# Fitting a minibinder to a DUF4387 domain-containing protein

How can a small helical binder cover an oily patch while satisfying the charges around it? That is the problem at this site on a DUF4387 domain-containing protein, where strands and a short helix expose nonpolar side chains among arginines and a lysine.

Target sequence: MSKLVELASTIRSKNAGVDHITFDILFSDPAAYEQVKASHVLTPERVAGLYHVAPERVVRFVTFDPARAIKFTIRRDQPSGSPGEGDVMGSQQYAPLLDLEVSG

Starting binder: SEEEKKLLSEAVDIMHEAIKNGIDIETREFREYLVKVLKKKFPSFSDKEIKKKLERLFAFYNPDSDDYLEN

Folding the sequences together gives this model.
Amino acid sequence: MSKLVELASTIRSKNAGVDHITFDILFSDPAAYEQVKASHVLTPERVAGLYHVAPERVVRFVTFDPARAIKFTIRRDQPSGSPGEGDVMGSQQYAPLLDLEVSG
Amino acid sequence: SEEEKKLLSEAVDIMHEAIKNGIDIETREFREYLVKVLKKKFPSFSDKEIKKKLERLFAFYNPDSDDYLEN
């Protein structure tokens, strides 16, 4: 068992417009990339649960083999600046990903 | 081809290192730099061939909306 943060070379998030947040998980090691894909630790359903959003809020989920990267985008329920998560969440939203346990 | 796979893997390594270091990989300057480096390491490919092989990588990394991936 390895944590996602140990397998990925970069994990980042940022705002995409006023109502979306995009997450990138980048891998320098091809074996780590394949391990994470095979584990299914990252799926649209799993990220929806992790971020406590309805599944339809995961508006994009892509595994892109040429770049050894996984990307997903979450649409916020409310505009940025709303009470709760809106104005703080763009650059810090990747934190729940760091400690995900990856089988293998 | 195996040489094509090696070229793409090297390109990704360079792009990921640049991203880690805060370099804007979407600039014309970075794209031209990447092609030049890859041409030197993989001289059997022309500039045109290298640019064509990198097309999807650059599209994937378009920075602002993440709606830029087409295929």

Structures and outcomes here are computed rather than measured, with each swap judged from a predicted interface. Every step modifies the incumbent, the best design so far, and is compared with it. Residues belong to the binder unless marked as the target's.

## The helices and the tail

Step 1. L57 rests on target P66 and A67, while D47 has no steady partner. What does D47E+L57F do?

Result: Predicted binding is about the same, and the incumbent stays. F57 also reaches target F64 and E47 stays free, but S9, F60 and L69 lose contacts, perhaps offsetting the gain.

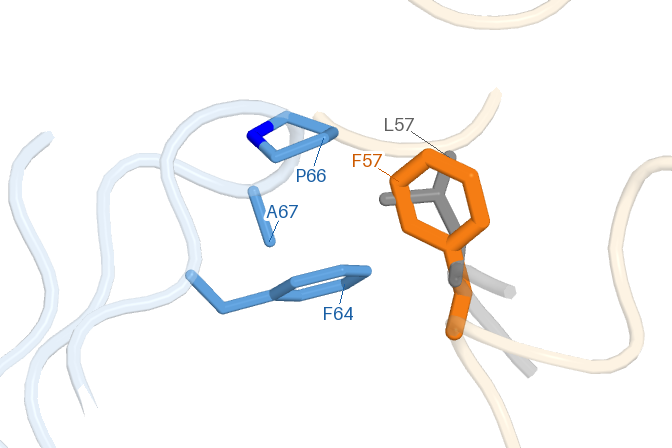
L57F beside target F64, P66 and A67, with the old side chain gray, the new orange and the target blue. The close-ups each come from a single predicted structure, whose polar contacts are dashed; the description keeps to bonds found in a majority of the models.

Step 2. D13 forms a salt bridge with target R68, L57 covers target P66 and A67, and L69 meets target R60 and V62. How does D13S+L57Q+L69Y fare?

Result: The modelled interaction gets weaker, with no reliable placement of the binder. Losing a charge pair or a nonpolar contact could each be responsible.

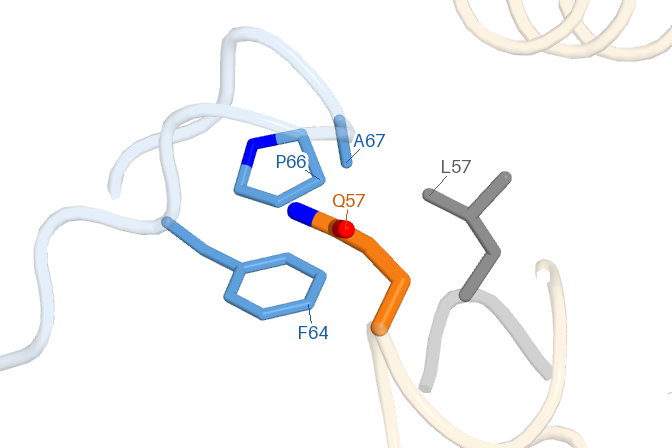
L57Q overlaid on the earlier pose, near target F64, P66 and A67.

Step 3. V12 touches target A67 and R68. H16 lies on target L26 and hydrogen-bonds to the target's A67 backbone, while Y68 bonds to target K71. What about V12E+H16S+Y68Q?

Result: This is expected to be a far weaker binder, and its pose is uncertain. Serine may be too short to replace histidine, and burying glutamate may be costly.

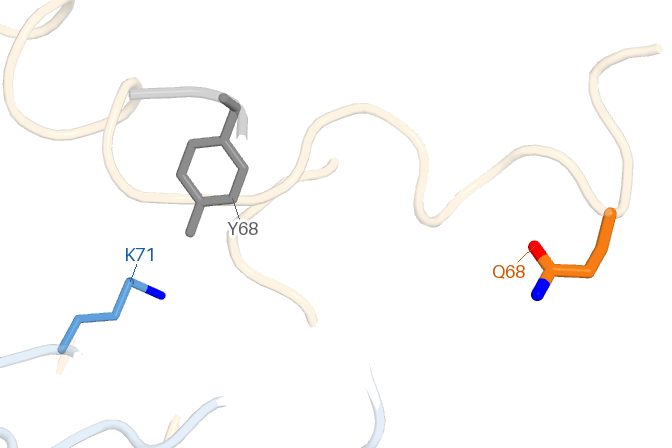
Y68Q overlaid on the earlier pose, near target K71.

Step 4. Neither E10 in helix 1 nor K51 in helix 3 steadily touches the target. Does E10Y+K51E matter?

Result: The pair is predicted to strengthen binding and joins the incumbent. Neither new residue makes steady contact, though Y68 gains target F64 and L69 leaves target R60. The contacts offer no clear explanation.

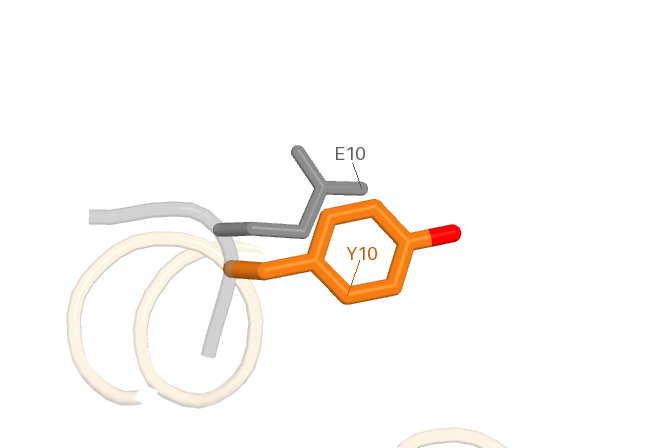
E10Y, with no target residue close enough to draw.

Step 5. V12, H16 and L57 converge on target A67, with H16 also on target L26 and L57 on target P66. What follows from V12S+H16F+L57F?

Result: The design is predicted to bind far worse and has no dependable pose. Phenylalanine cannot make histidine's hydrogen bond, a plausible cause that these combined swaps cannot establish.

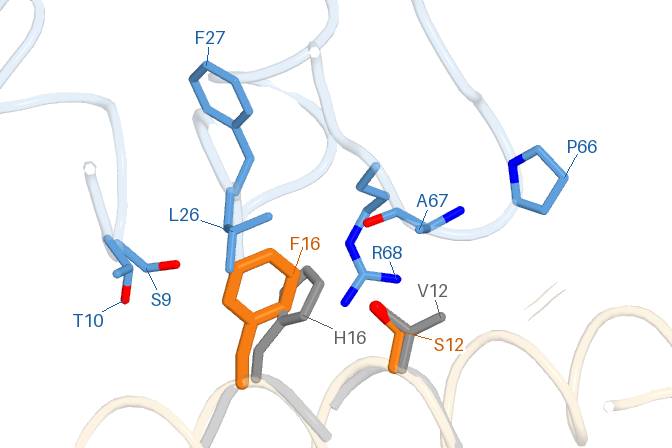
H16F+V12S overlaid on the earlier pose, near target L26, A67 and R68.

Step 6. S9 hydrogen-bonds to target R68, Y61 leans on target L26, and Y68 now lies against target V62, F64 and K71. How does S9Q+Y61Q+Y68M compare?

Result: Predicted binding weakens, and the new contacts are uncertain. Removing two aromatic rings may leave the target's strands less well covered.

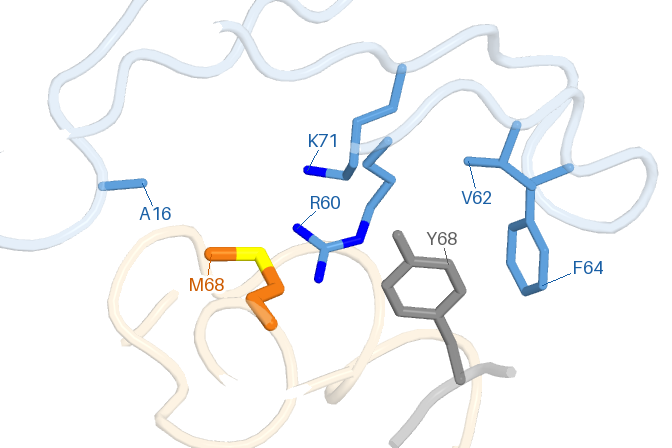
Y68M overlaid on the earlier pose, near target V62, F64 and K71.

## The charged rim and the strand surface

Step 7. S9 bonds to target R68, V12 sits on target A67, and D66 pairs with target R60. What does S9D+V12A+D66E bring?

Result: The modelled interaction gets stronger, and all three swaps carry forward. D9 forms a salt bridge with target R68, and A12 keeps target A67. E66 only grazes target R60, and Y68 loses target F64 and K71. The new charge pair may outweigh those losses, though its effect is not isolated.

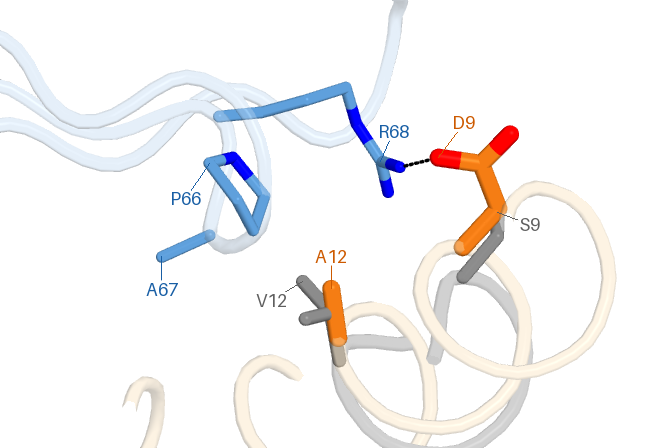
V12A+S9D beside target P66, A67 and R68.

Step 8. K48 in helix 3 has no lasting target contact. What happens with K48E?

Result: This swap is predicted to weaken binding greatly. E48 has no steady partner either, so contacts do not explain it.

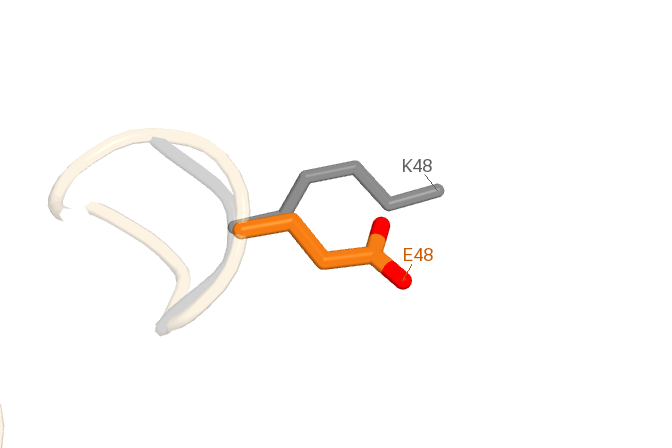
K48E, with no target residue close enough to draw.

Step 9. I19 nestles against target R12 and L26. How does I19W fare?

Result: The modelled interaction gets much weaker, and the pose becomes unreliable. Tryptophan's double ring is probably too bulky for the space isoleucine fills.

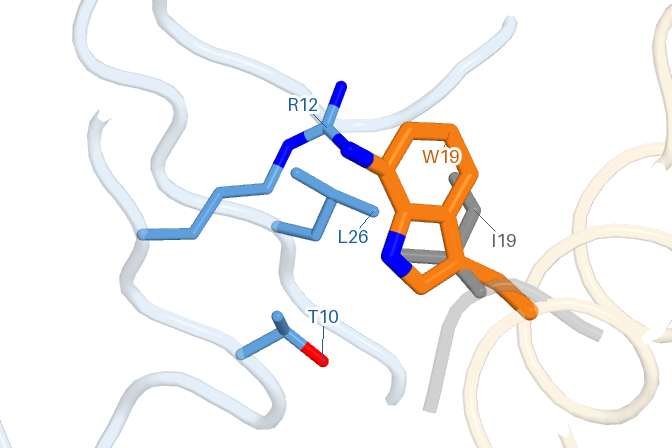
I19W beside target T10, R12 and L26.

Step 10. I19 has those same partners, and E66 brushes target R60. What about I19E+E66W?

Result: A far weaker binder is expected, with no trustworthy placement. Glutamate might pair with target R12 but poorly suits target L26. Together with step 9, this suggests position 19 needs moderate nonpolar bulk, although W66 may contribute.

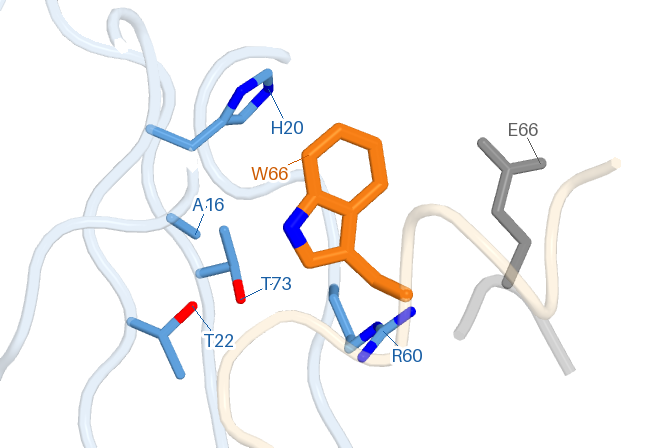
E66W overlaid on the earlier pose, near target A16, H20 and R60.

Step 11. D13 pairs with target R68, and L69 now touches target F64. What does D13E+L69Y do?

Result: It is predicted to bind much worse, and its contacts are unresolved. The charge is conserved, so glutamate's extra length or tyrosine's larger, more polar side chain may be at fault.

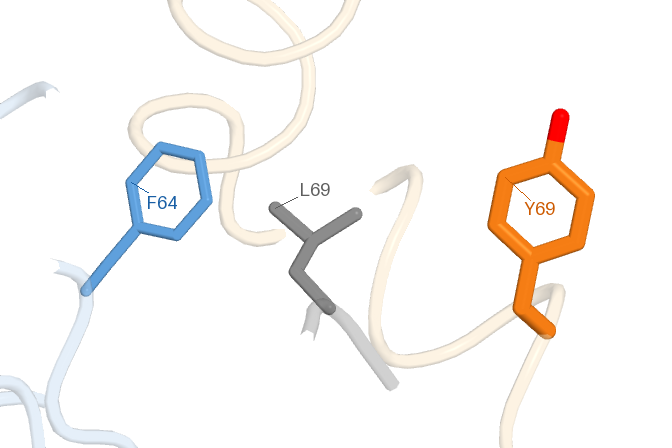
L69Y overlaid on the earlier pose, near target F64.

## Around the target's short helix

Step 12. L57 covers target P66 and A67, and Y61 covers target L26. How does L57V+Y61V compare?

Result: Predicted binding gets far weaker, without a convincing pose. Valine is nonpolar but shorter and less suited to helices, so it may fall short of the target or unsettle helix 3.

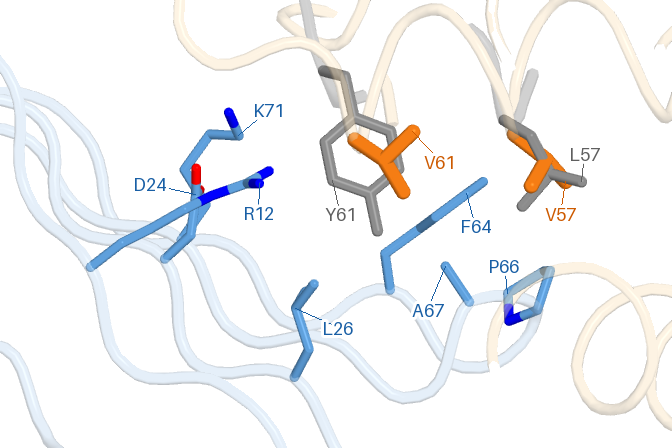
L57V+Y61V beside target L26, P66 and A67.

Step 13. Y10 has no steady partner, and E70 skims target F64. What comes of Y10E+E70L?

Result: The modelled interaction is essentially unchanged, so the incumbent stays. L70 settles on target V62 and F64, while E10 remains free. Either both swaps matter little or they cancel.

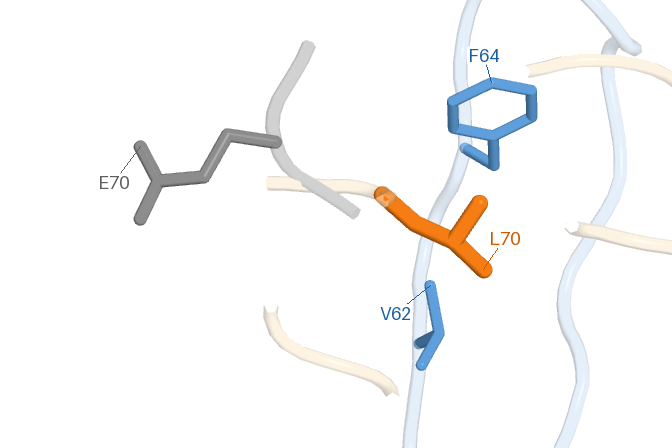
E70L near target V62 and F64, with the old binder overlaid on the new pose.

Step 14. D9 pairs with target R68, R56 lies along target F64, and F60 sits among target V62, F64, A67, A69 and K71. What about D9T+R56M+F60L?

Result: These swaps are predicted to weaken binding sharply, leaving the pose in doubt. Threonine cannot form a salt bridge, and leucine probably covers less of the patch than phenylalanine.

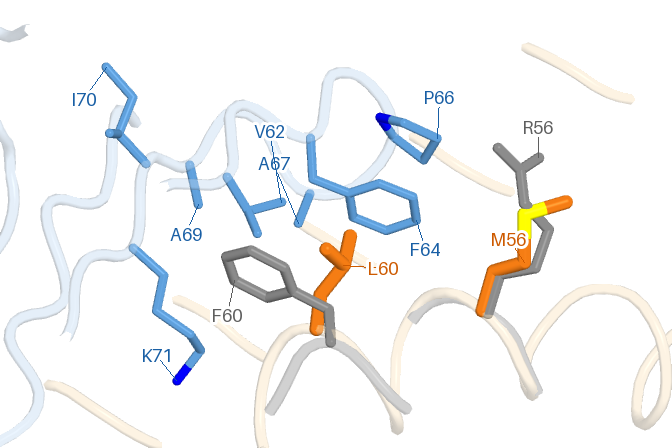
F60L+R56M overlaid on the earlier pose, near target V62, F64, A67 and K71.

## Helix 1 and the tail loop

Step 15. K6, early in helix 1, makes no steady target contact. Does K6E matter?

Result: Predicted binding holds level, and the incumbent stays. E6 also finds no partner, which suggests that extra negative charge alone is not enough.

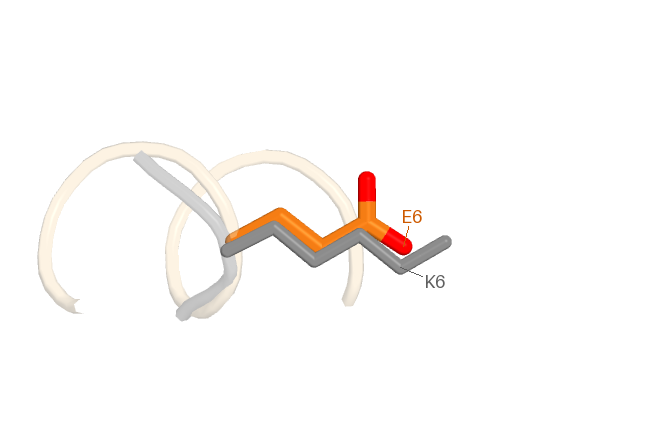
K6E, with no target residue close enough to draw.

Step 16. D13 forms its salt bridge with target R68. What does D13Q do alone?

Result: The design is expected to be a much weaker binder and cannot be placed reliably. Glutamine is neutral and longer. With steps 2 and 11, this suggests that both aspartate's charge and its reach matter.

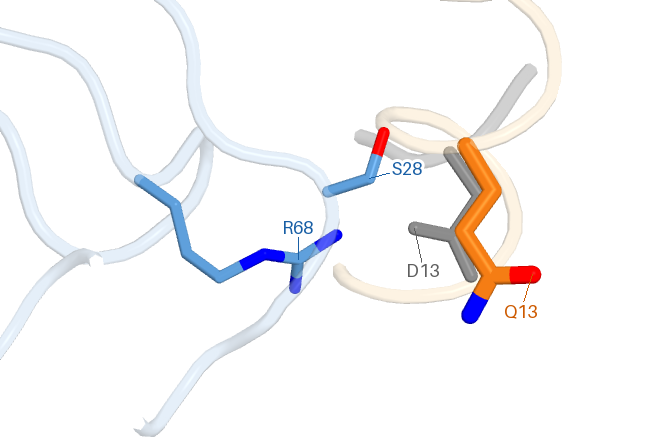
D13Q beside target S28 and R68.

Step 17. D67 in the tail has no consistent partner. How does D67E fare?

Result: It is predicted to bind better and becomes the incumbent. E67 just reaches target R60, while target R68 gains a backbone hydrogen bond with D9 and contact with H16. The longer acid may subtly reseat the binder.

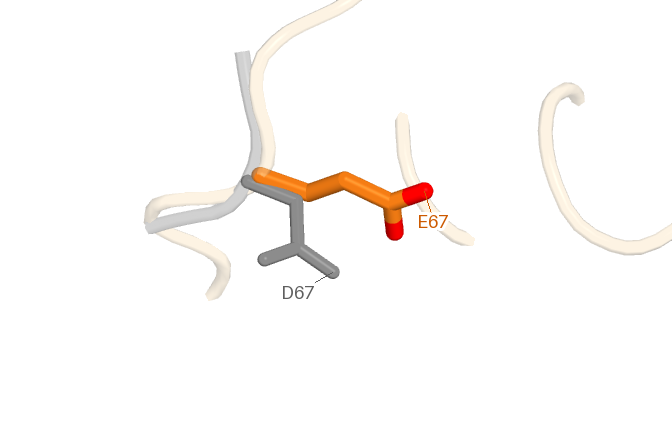
D67E, with no target residue close enough to draw.

Step 18. A12 touches target A67. H16 meets target L26, F27 and R68 and bonds to the target's A67 backbone. What follows from A12Q+H16W?

Result: The modelled interaction gets far weaker, with no secure pose. Two larger side chains probably crowd this closely fitted spot.

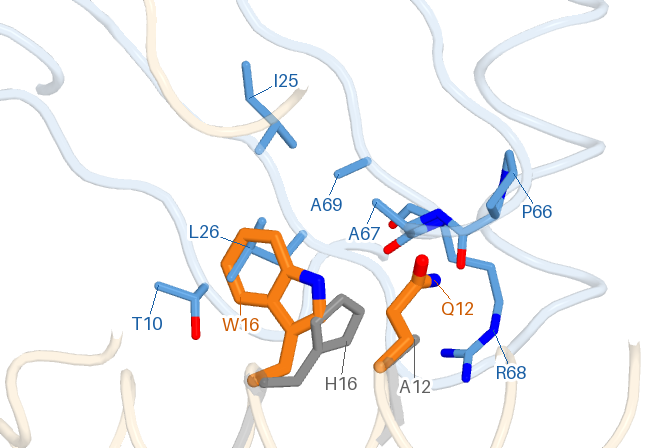
H16W+A12Q overlaid on the earlier pose, near target L26, A67 and R68.

## The whole interface

The best design comes from step 17. It carries S9D+E10Y+V12A+K51E+D66E+D67E, has a confidently modelled interface and is predicted to bind far better than the start.

Final binder: SEEEKKLLDYAADIMHEAIKNGIDIETREFREYLVKVLKKKFPSFSDKEIEKKLERLFAFYNPDSEEYLEN

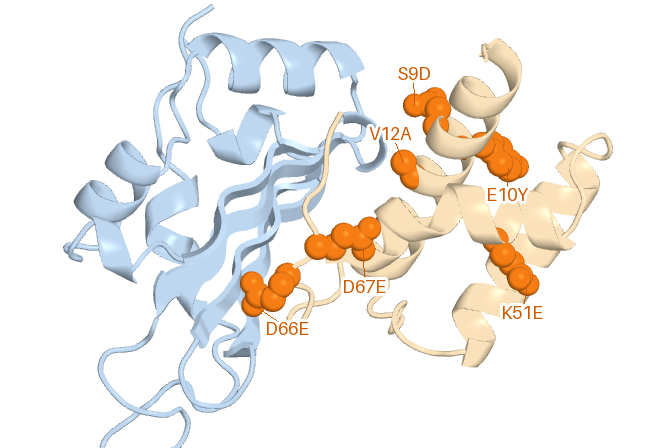
The final complex, target pale blue and binder pale orange, with changed side chains as orange spheres.

On helix 1, the predictions favor aspartates at 9 and 13 facing target R68, with the firmest evidence for D13. They also favor a small nonpolar residue at 12, histidine at 16 to bond with the target's A67 backbone, and isoleucine at 19 against target L26.

On helix 3, they favor substantial nonpolar side chains: leucine or phenylalanine at 57 over target P66 and A67, F60 in the central patch, and Y61 on target L26, although these inferences rest on combined swaps. In the tail, the preferred design puts glutamate at 67 near target R60 and leucine at 69 on target V62 and F64.

The predictions argue against adding bulk at 12, 16 or 19, neutralizing D13, shrinking helix 3's contact residues, or reversing the charge of K48, even though it has no steady contact with the target.